Biochemist: The target is protein-L-isoaspartate O-methyltransferase from Paludibacterium: MDFEQARFNMVEQQIRPWDVLDPTILDLLFHVKREDFVGEEQRALSFTDVELPLPNGSRMLQPKQEARMVQDLVLQPSDKVLEIGTGSGYVTALLAKLTEKVFSMECDAAMLASAAARLHQAGLDNVQLIEGNGLEGLEKQAPFNAIFVGGSVPVVPETLKQQLAIGGRMIVTVGDEPVMTVCLIRRESEANFTETKLYETVIPRLAGSEALQPERFVF

The starting minibinder is: GRRRRRRRRRELERRRRKANLQFEMEVLQELEEKRENSDDPEKQALYAELIELLGAAVERSKNALQ

Modelled complex:
Amino acid sequence: MDFEQARFNMVEQQIRPWDVLDPTILDLLFHVKREDFVGEEQRALSFTDVELPLPNGSRMLQPKQEARMVQDLVLQPSDKVLEIGTGSGYVTALLAKLTEKVFSMECDAAMLASAAARLHQAGLDNVQLIEGNGLEGLEKQAPFNAIFVGGSVPVVPETLKQQLAIGGRMIVTVGDEPVMTVCLIRRESEANFTETKLYETVIPRLAGSEALQPERFVF
Amino acid sequence: GRRRRRRRRRELERRRRKANLQFEMEVLQELEEKRENSDDPEKQALYAELIELLGAAVERSKNALQ
């Protein structure tokens, strides 16, 4: 199979038509080889419009979701970034190529070890991987210029908002099936945040995020 | 002029969609062969899941070409 042709078709057929228009993002997708971040049995599927299974039962985002969320976070080269849900390490690699430093949190130790090896093989040395509950953030390294939340949550995580630097942004998908909203939250000052609703979608739930949801009472 | 450019754009887009669908079908066929030839129950289960996921993507791609 011609993986370079498959990559070209993925970008032109799936990603660009989904409002991924930033030339820096589109060019990046040709340099960070997505097939290097999936299991050996799944390499050809890395170019397909599916949520690939991960070993721990979670799923990768579709390629178009990864690309658009990274684009819409409005990253700057000097940014210090927190990623919640390392997963395969693919989005971690995208963030690392675009910014100065990435801290990425994953609760599954085996997936974190696999992501570490892939990031090392990709030559990325501006990444620190942390095993832990990403919903608590990473207080000792806060504040962050950008926060990427890699799965959906029922409500905006307040702890993560408070770890944004002034001028910082968080991209997060909020709500429940059948419709969630991808939101960009910007910290305007010490106490003030703005929320911009970008688009509607459905993505896999972030593990452990049920702890954010208020207990429901059935009448 | 403008009408010719629109026709060329639609033709290019259709060719890209056909190429994408063709790639998806090749991967699907390869997965089905791997499932049939595998003796490993864990790999068989993985291939079955991937076949189902890719099958849904193939149907979406076919509908886009209608």
């Amino acid at each position: 199979m011609d993986f370079e042709q498959a990559r070209f078709n993925m970008v032109e057929q799936q990603i660009r038509p989904w409002d991924v228009l930033d030339p820096t993002i589109l060019d990046l997708l040709f340099h960070v080889k997505r097939e290097d971040f999936v299991g050996e049995e799944q390499r050809a599927l890395s170019f397909t419009d599916v949520e690939l299974p991960l070993p721990n039962g979670s799923r990768m985002l579709q390629p178009k979701q990864e690309a658009r969320m990274v684009q819409d976070l409005v990253l700057q080269p000097s940014d210090k970034v927190l990623e919640i849900g390392t997963g395969s390490g693919y989005v971690t690699a995208l963030l690392a190529k675009l910014t100065e430093k990435v801290f990425s949190m994953e609760c599954d130790a085996a997936m974190l070890a696999s992501a570490a090896a892939r990031l090392h093989q990709a030559g990325l040395d501006n990444v620190q991987l942390i095993e832990g509950n990403g919903l608590e953030g990473l207080e000792k390294q806060a504040p962050f210029n950008a926060i990427f939340v890699g799965g959906s949550v029922p409500v905006v995580p307040e702890t993560l908002k408070q770890q944004l630097a002034i001028g910082g942004r968080m991209i997060v998908t909020v709500g429940d099936e059948p419709v969630m909203t991808v939101c960009l939250i910007r910290r305007e000052s010490e106490a003030n945040f703005t929320e911009t609703k970008l688009y509607e979608t459905v993505i896999p739930r972030l593990a452990g995020s049920e702890a954010l949801q208020p207990e429901r009472f059935v009448f | 002029g403008r009408r010719r450019r629109r026709r060329r754009r639609r033709e290019l887009e259709r060719r890209r969609r056909k190429a994408n669908l063709q790639f998806e079908m090749e991967v699907l066929q390869e997965l089905e062969e791997k499932r049939e030839n595998s003796d490993d129950p864990e790999k068989q289960a993985l291939y079955a899941e991937l076949i189902e996921l890719l099958g849904a993507a193939v149907e979406r791609s076919k509908n886009a070409l209608q």

Structural biologist: All structures and binding effects here are computed rather than measured, so they may be mistaken.

Biochemist: How does the binder fare with E13Y+R17S+A19N+N20L?

Structural biologist: It ranks worse than the starting design. In helix 1, L20 lies against target Q13 as N20 did, but has no amide for hydrogen bonding, perhaps a poor fit for this polar patch. S17 and N19 only graze the target, and Y13 makes no lasting contact.

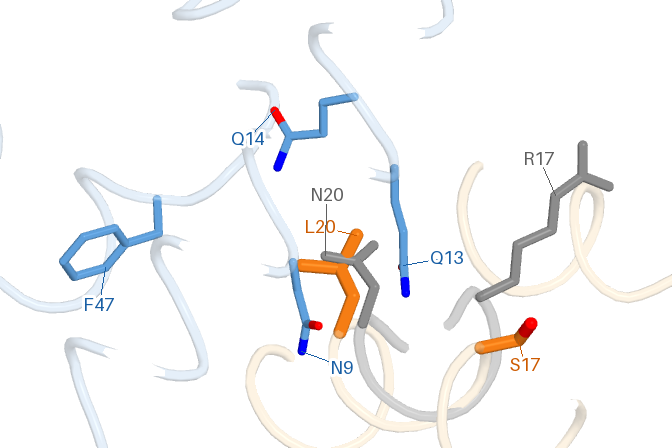
N20L and R17S near target N9, Q13 and Q14, with old side chains gray, new ones orange and target residues blue. Only one of the repeated predictions is pictured each time, with dashes for its possible hydrogen bonds; some don't hold up in repeat predictions, and the text doesn't count them.

Biochemist: What about R5A+A19Q+L50Y?

Structural biologist: This mutant scores above the start and becomes the running best. Q19 reaches target Q13 with a new hydrogen bond. In helix 2, the larger Y50 keeps leucine's contacts with target Q42, L45 and P53 and adds E41. Either could help, while position 5 stays off the interface.

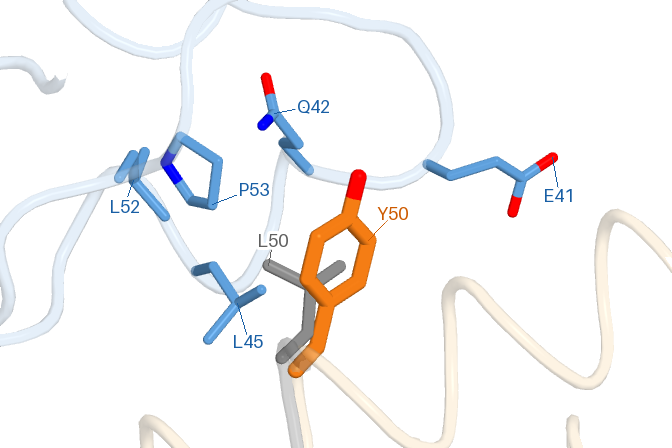
L50Y beside target E41, Q42, L45 and P53.

Biochemist: And R16K+Q19N+L31M+K43R on top of that?

Structural biologist: It ranks worse. R16 rested against target Q13, which K16 only brushes, and the shorter N19 loses its hydrogen bond there, though N20 gains one. M31 still meets target L45, and R43 preserves the salt bridge to target E41, so the changes around Q13 are the likelier cost.

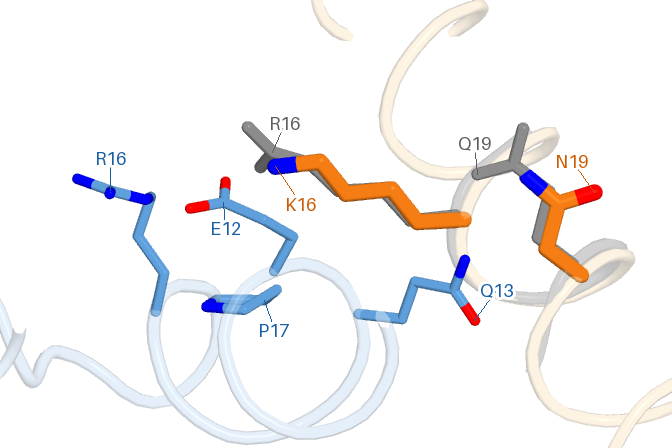
R16K and Q19N near target E12, Q13 and P17.

Biochemist: What does Q19N+E24D+V27A do?

Structural biologist: It is predicted to strengthen binding, and all three mutations carry forward. N19 again loses the hydrogen bond, so that bond seems dispensable. Of valine's target partners, M1, A44, L45 and T48, A27 keeps only A44, and D24 grazes target T48. Meanwhile F23 shifts toward target Q5 and N9, and N20 hydrogen-bonds to N9. Smaller side chains may let helix 1 settle differently.

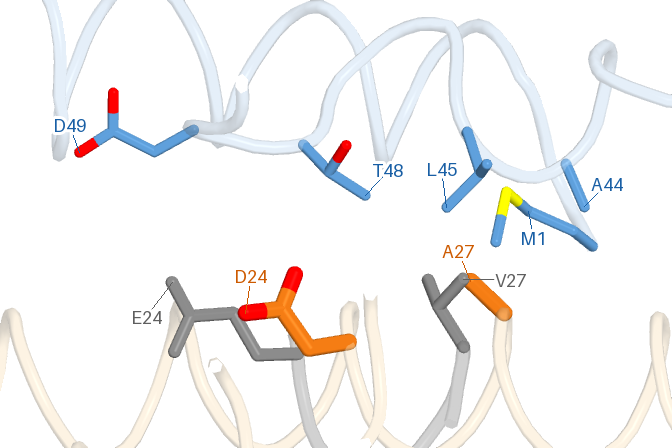
V27A and E24D near target M1, A44, L45 and T48.

Biochemist: How about F23M+L46A+Y47L?

Structural biologist: That scores far below the running best. The F23 ring lay across target Q5, A6 and N9, whereas flexible methionine meets A6 and F47, and N20 loses its bond to N9. In helix 2, A46 lets go of target E41 and L47 scarcely reaches it. Both helices give up contacts, so the blame may be shared.

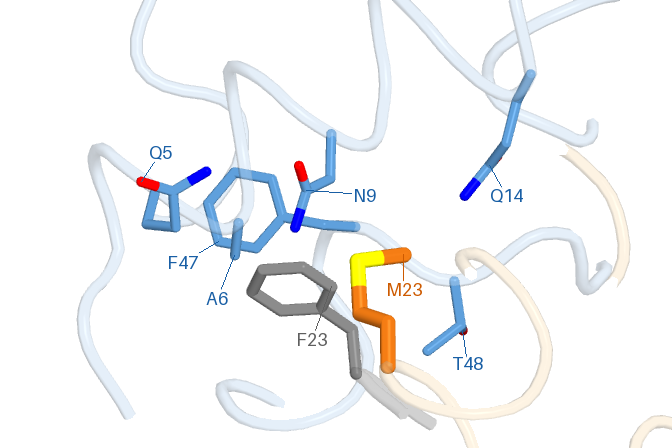
F23M among target Q5, A6, N9 and F47.

Biochemist: Where does R17N+E30V+D40S+L54G land?

Structural biologist: It ranks better, giving a new running best. V30 touches target A44 as glutamate did, and a nonpolar side chain plausibly suits that methyl group better. G54 gives up most of leucine's contact with target L45 and T48, while D24 gains a hydrogen bond to T48 and A27 reaches target M1. Removing bulk may allow a closer fit. N17 and the loop residue S40 make no steady contact.

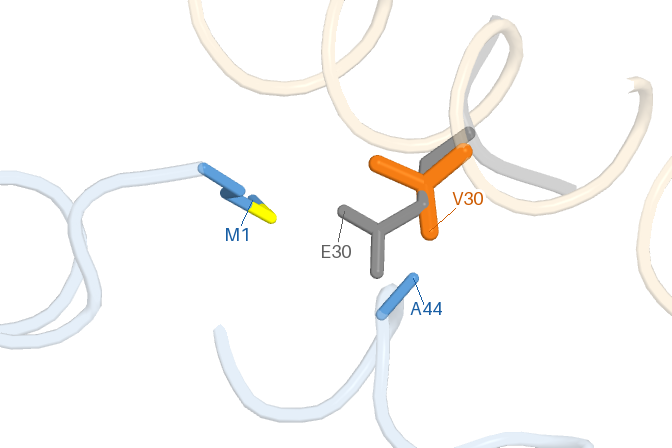
E30V beside target M1 and A44.

Biochemist: What happens with N19I+N20W+A27V?

Structural biologist: The mutant ranks much worse, despite added contacts from I19 to target Q13 and from V27 to target L45. W20 bonds to the target's Q13 backbone, but sacrifices asparagine's hydrogen bonds to N9 and Q14. F23 also leaves target Q5 and N9, and D24 loses its bond to target T48. The extra bulk probably displaces helix 1.

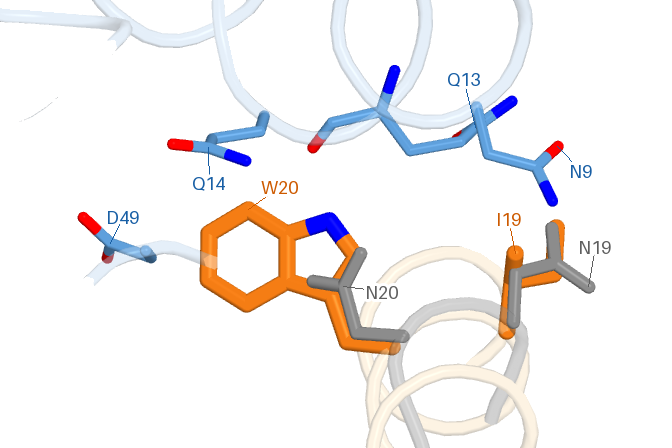
N20W and N19I near target N9, Q13 and Q14.

Biochemist: And V30A+L31M+L53F+G54A?

Structural biologist: Binding is predicted to weaken sharply. L53 fitted against target V50, L52 and P53, but the rigid phenylalanine ring meets only P53. A30 nearly loses target A44, M31 keeps only target L45, and A54 adds no contact. With hydrogen bonds from N20 and D24 also lost, the fit seems to loosen broadly.

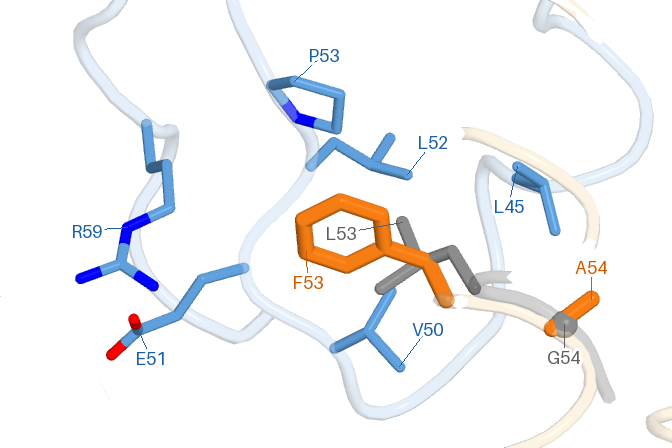
L53F and G54A near target L45, V50, L52 and P53.

Biochemist: What comes of F23Y+Y50N+R60S?

Structural biologist: It scores below the running best. Y23 moves away from target Q5 and N9 and hydrogen-bonds to the backbone of target A44 and F47. N50 bonds to target E41 and Q42 but gives up P53, and the short S60 loses arginine's bond to the target's D49 backbone. The new hydrogen bonds apparently don't repay those losses.

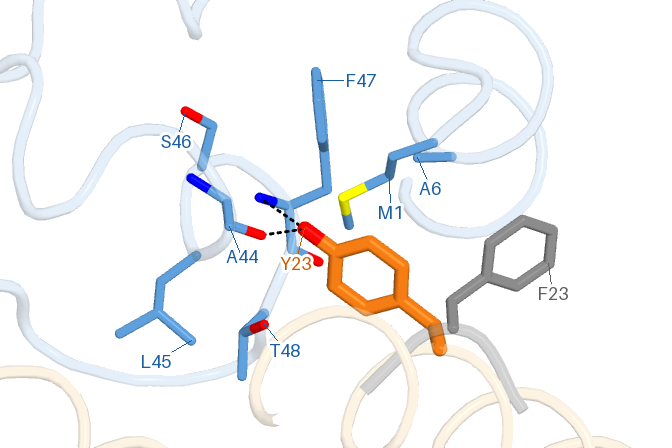
F23Y among target M1, A6, A44, F47 and T48.

Biochemist: How does N19Q+L28V+N37A+Y47L compare?

Structural biologist: It ranks about level, so the running best stays. Q19 recovers the hydrogen bond to target Q13, and L47 contacts target E41 as tyrosine did. K34 gains a salt bridge to that glutamate as L46 loses touch with it, while positions 28 and 37 stay clear. Positions 19 and 47 seem to have some latitude.

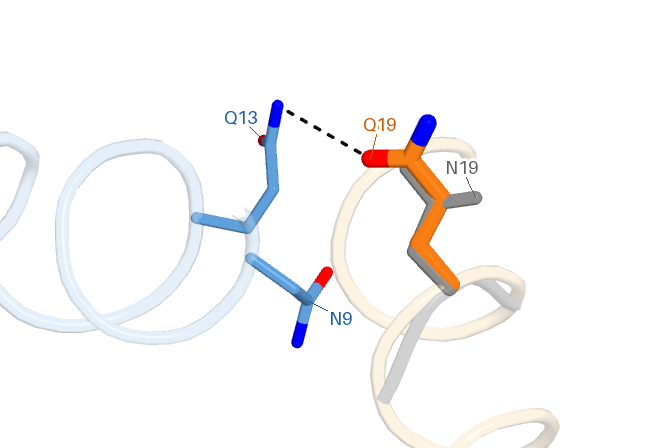
N19Q beside target N9 and Q13.

Biochemist: What about R16K+Y47E+R60S?

Structural biologist: It ranks far worse, and no reliable bound arrangement emerges, so I can only reason from the old contacts. E47 would put a negative charge beside target E41. The mutant also replaces the arginines that met target Q13 and P17 at position 16 and target D49 at position 60.

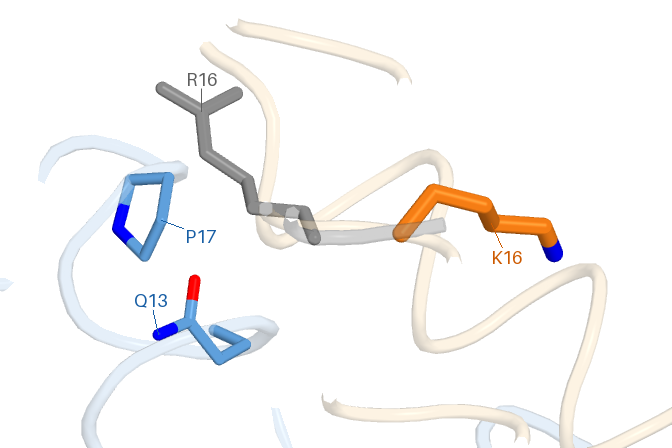
R16K, laid onto the earlier design's pose, near target Q13 and P17.

Biochemist: And R16K+F23L+D24R?

Structural biologist: This also scores far below the running best, with its placement uncertain. Leucine lacks the flat ring that covered target Q5, A6 and N9, and a long, positive R24 is unlikely to reproduce aspartate's bond to target T48. Every mutant containing R16K has fallen behind, though always with other mutations.

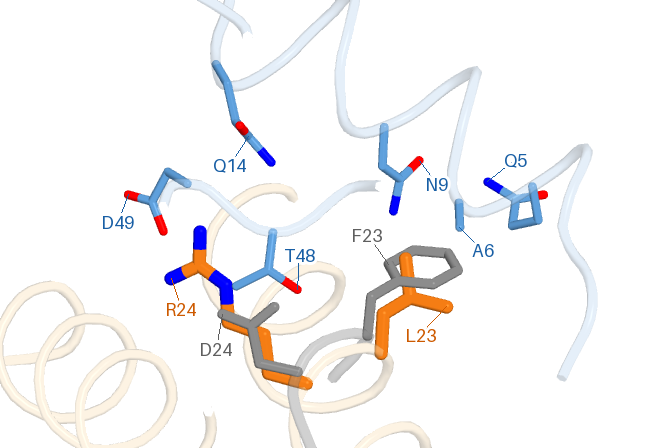
F23L and D24R near target Q5, A6, N9 and T48.

Biochemist: What is the effect of D24H+E26D+K43P?

Structural biologist: A large weakening of binding is predicted. H24 still touches target T48, but hydrogen-bonds to the target's D49 backbone instead, and D26 loses a faint contact with target M1. P43 removes the salt bridge to target E41 and may distort helix 2. A27 also loses target M1 and A44.

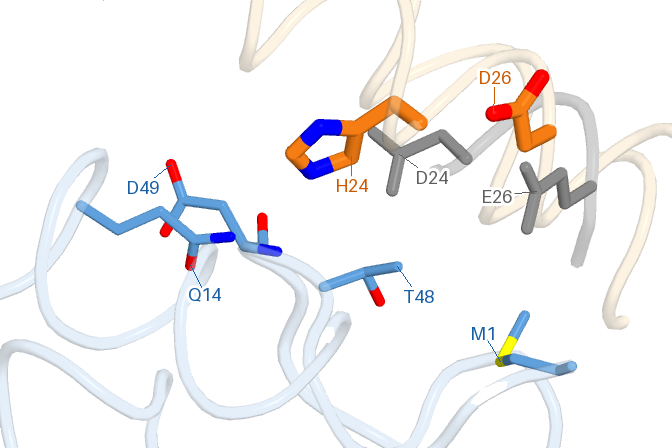
D24H and E26D near target M1, T48 and D49.

Biochemist: How does N19E+A27K+L31Y do?

Structural biologist: Far below the running best is where it scores, and the modelled complex is too uncertain to read. A27 sat against target M1 and A44, and L31 against A44 and L45. A charged lysine and a bulky tyrosine could crowd that nonpolar patch. E19 adds a charge where asparagine hardly met the target.

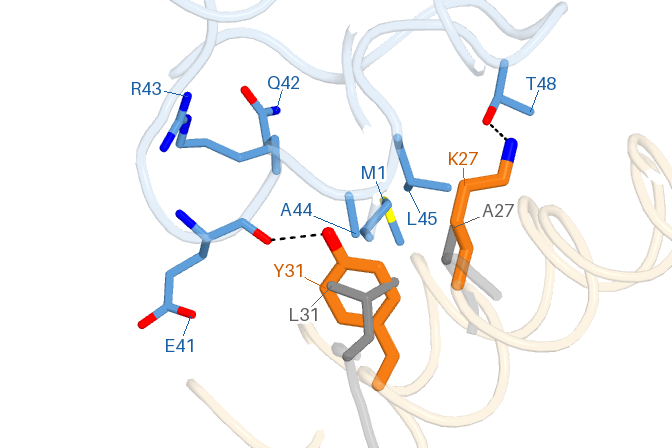
L31Y and A27K near target M1, A44 and L45.

Biochemist: And A27V+L53N+A57L?

Structural biologist: It ranks much worse, again without a dependable pose. Polar N53 probably suits target V50, L52 and P53 poorly. V27 and L57 add bulk where alanines lay close to the target, the latter just brushing T48 and V50, and could hold the helices away.

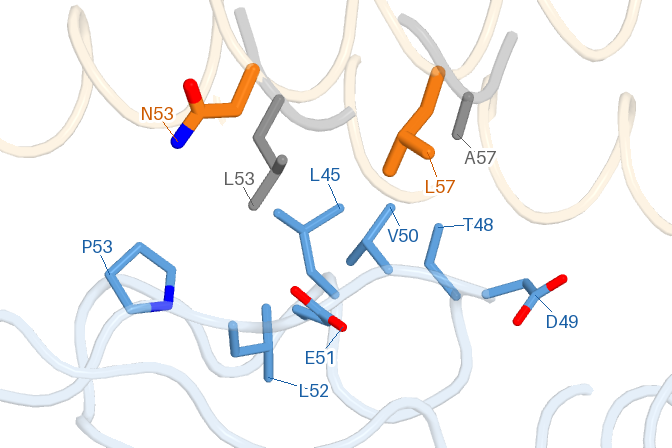
L53N and A57L, laid onto the earlier design's pose, near target T48, V50, L52 and P53.

Biochemist: What about F23M+K43L+R60H?

Structural biologist: It scores below the running best. M23 keeps target A6 and N9 but trades Q5 for F47. L43 still touches target E41 without being able to form a salt bridge, and H60 loses the bond to target D49. Any of these could contribute.

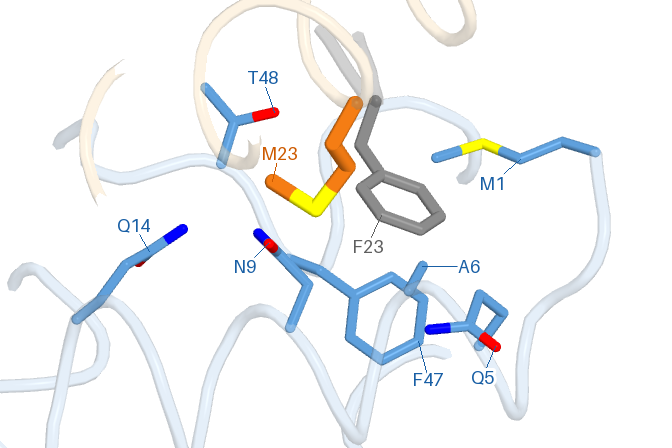
F23M among target Q5, A6, N9 and F47.

Biochemist: Which design comes out best overall?

Structural biologist: The one carrying R5A+R17N+A19N+E24D+V27A+E30V+D40S+L50Y+L54G. It ranks far better than the start, and its predicted interface is confident.

Its sequence is: GRRRARRRRRELERRRNKNNLQFDMEALQVLEEKRENSDSPEKQALYAEYIELGGAAVERSKNALQ

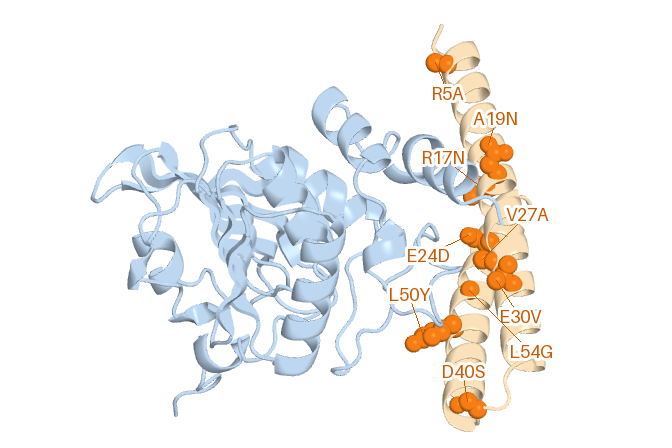
The final complex, target pale blue and binder pale orange, with side chains that differ from the start as orange spheres.

Biochemist: So what does this target want from a binder?

Structural biologist: The mutations came in groups, so each preference is an inference. On helix 1, the predictions favor R16 against target Q13 and P17, a small amide at 20 bonding to target N9 and Q14, and phenylalanine at 23 across target Q5, A6 and N9. They also favor a short hydrogen-bonding aspartate at 24 for target T48, with nonpolar A27, V30 and L31 over the target's M1, A44 and L45 patch.

On helix 2, they favor a positive K43 paired with target E41, flanked by L46 and tyrosine or leucine at 47. Y50 spans target E41, Q42 and P53, L53 fits target V50, L52 and P53, and R60 reaches the target's D49 backbone.

They disfavor bulk at binder positions 20, 24, 27 and probably 54 and 57, proline at 43, a negative charge beside target E41, and replacing F23 or L53. An extra contact or hydrogen bond seems worth little if it unseats these.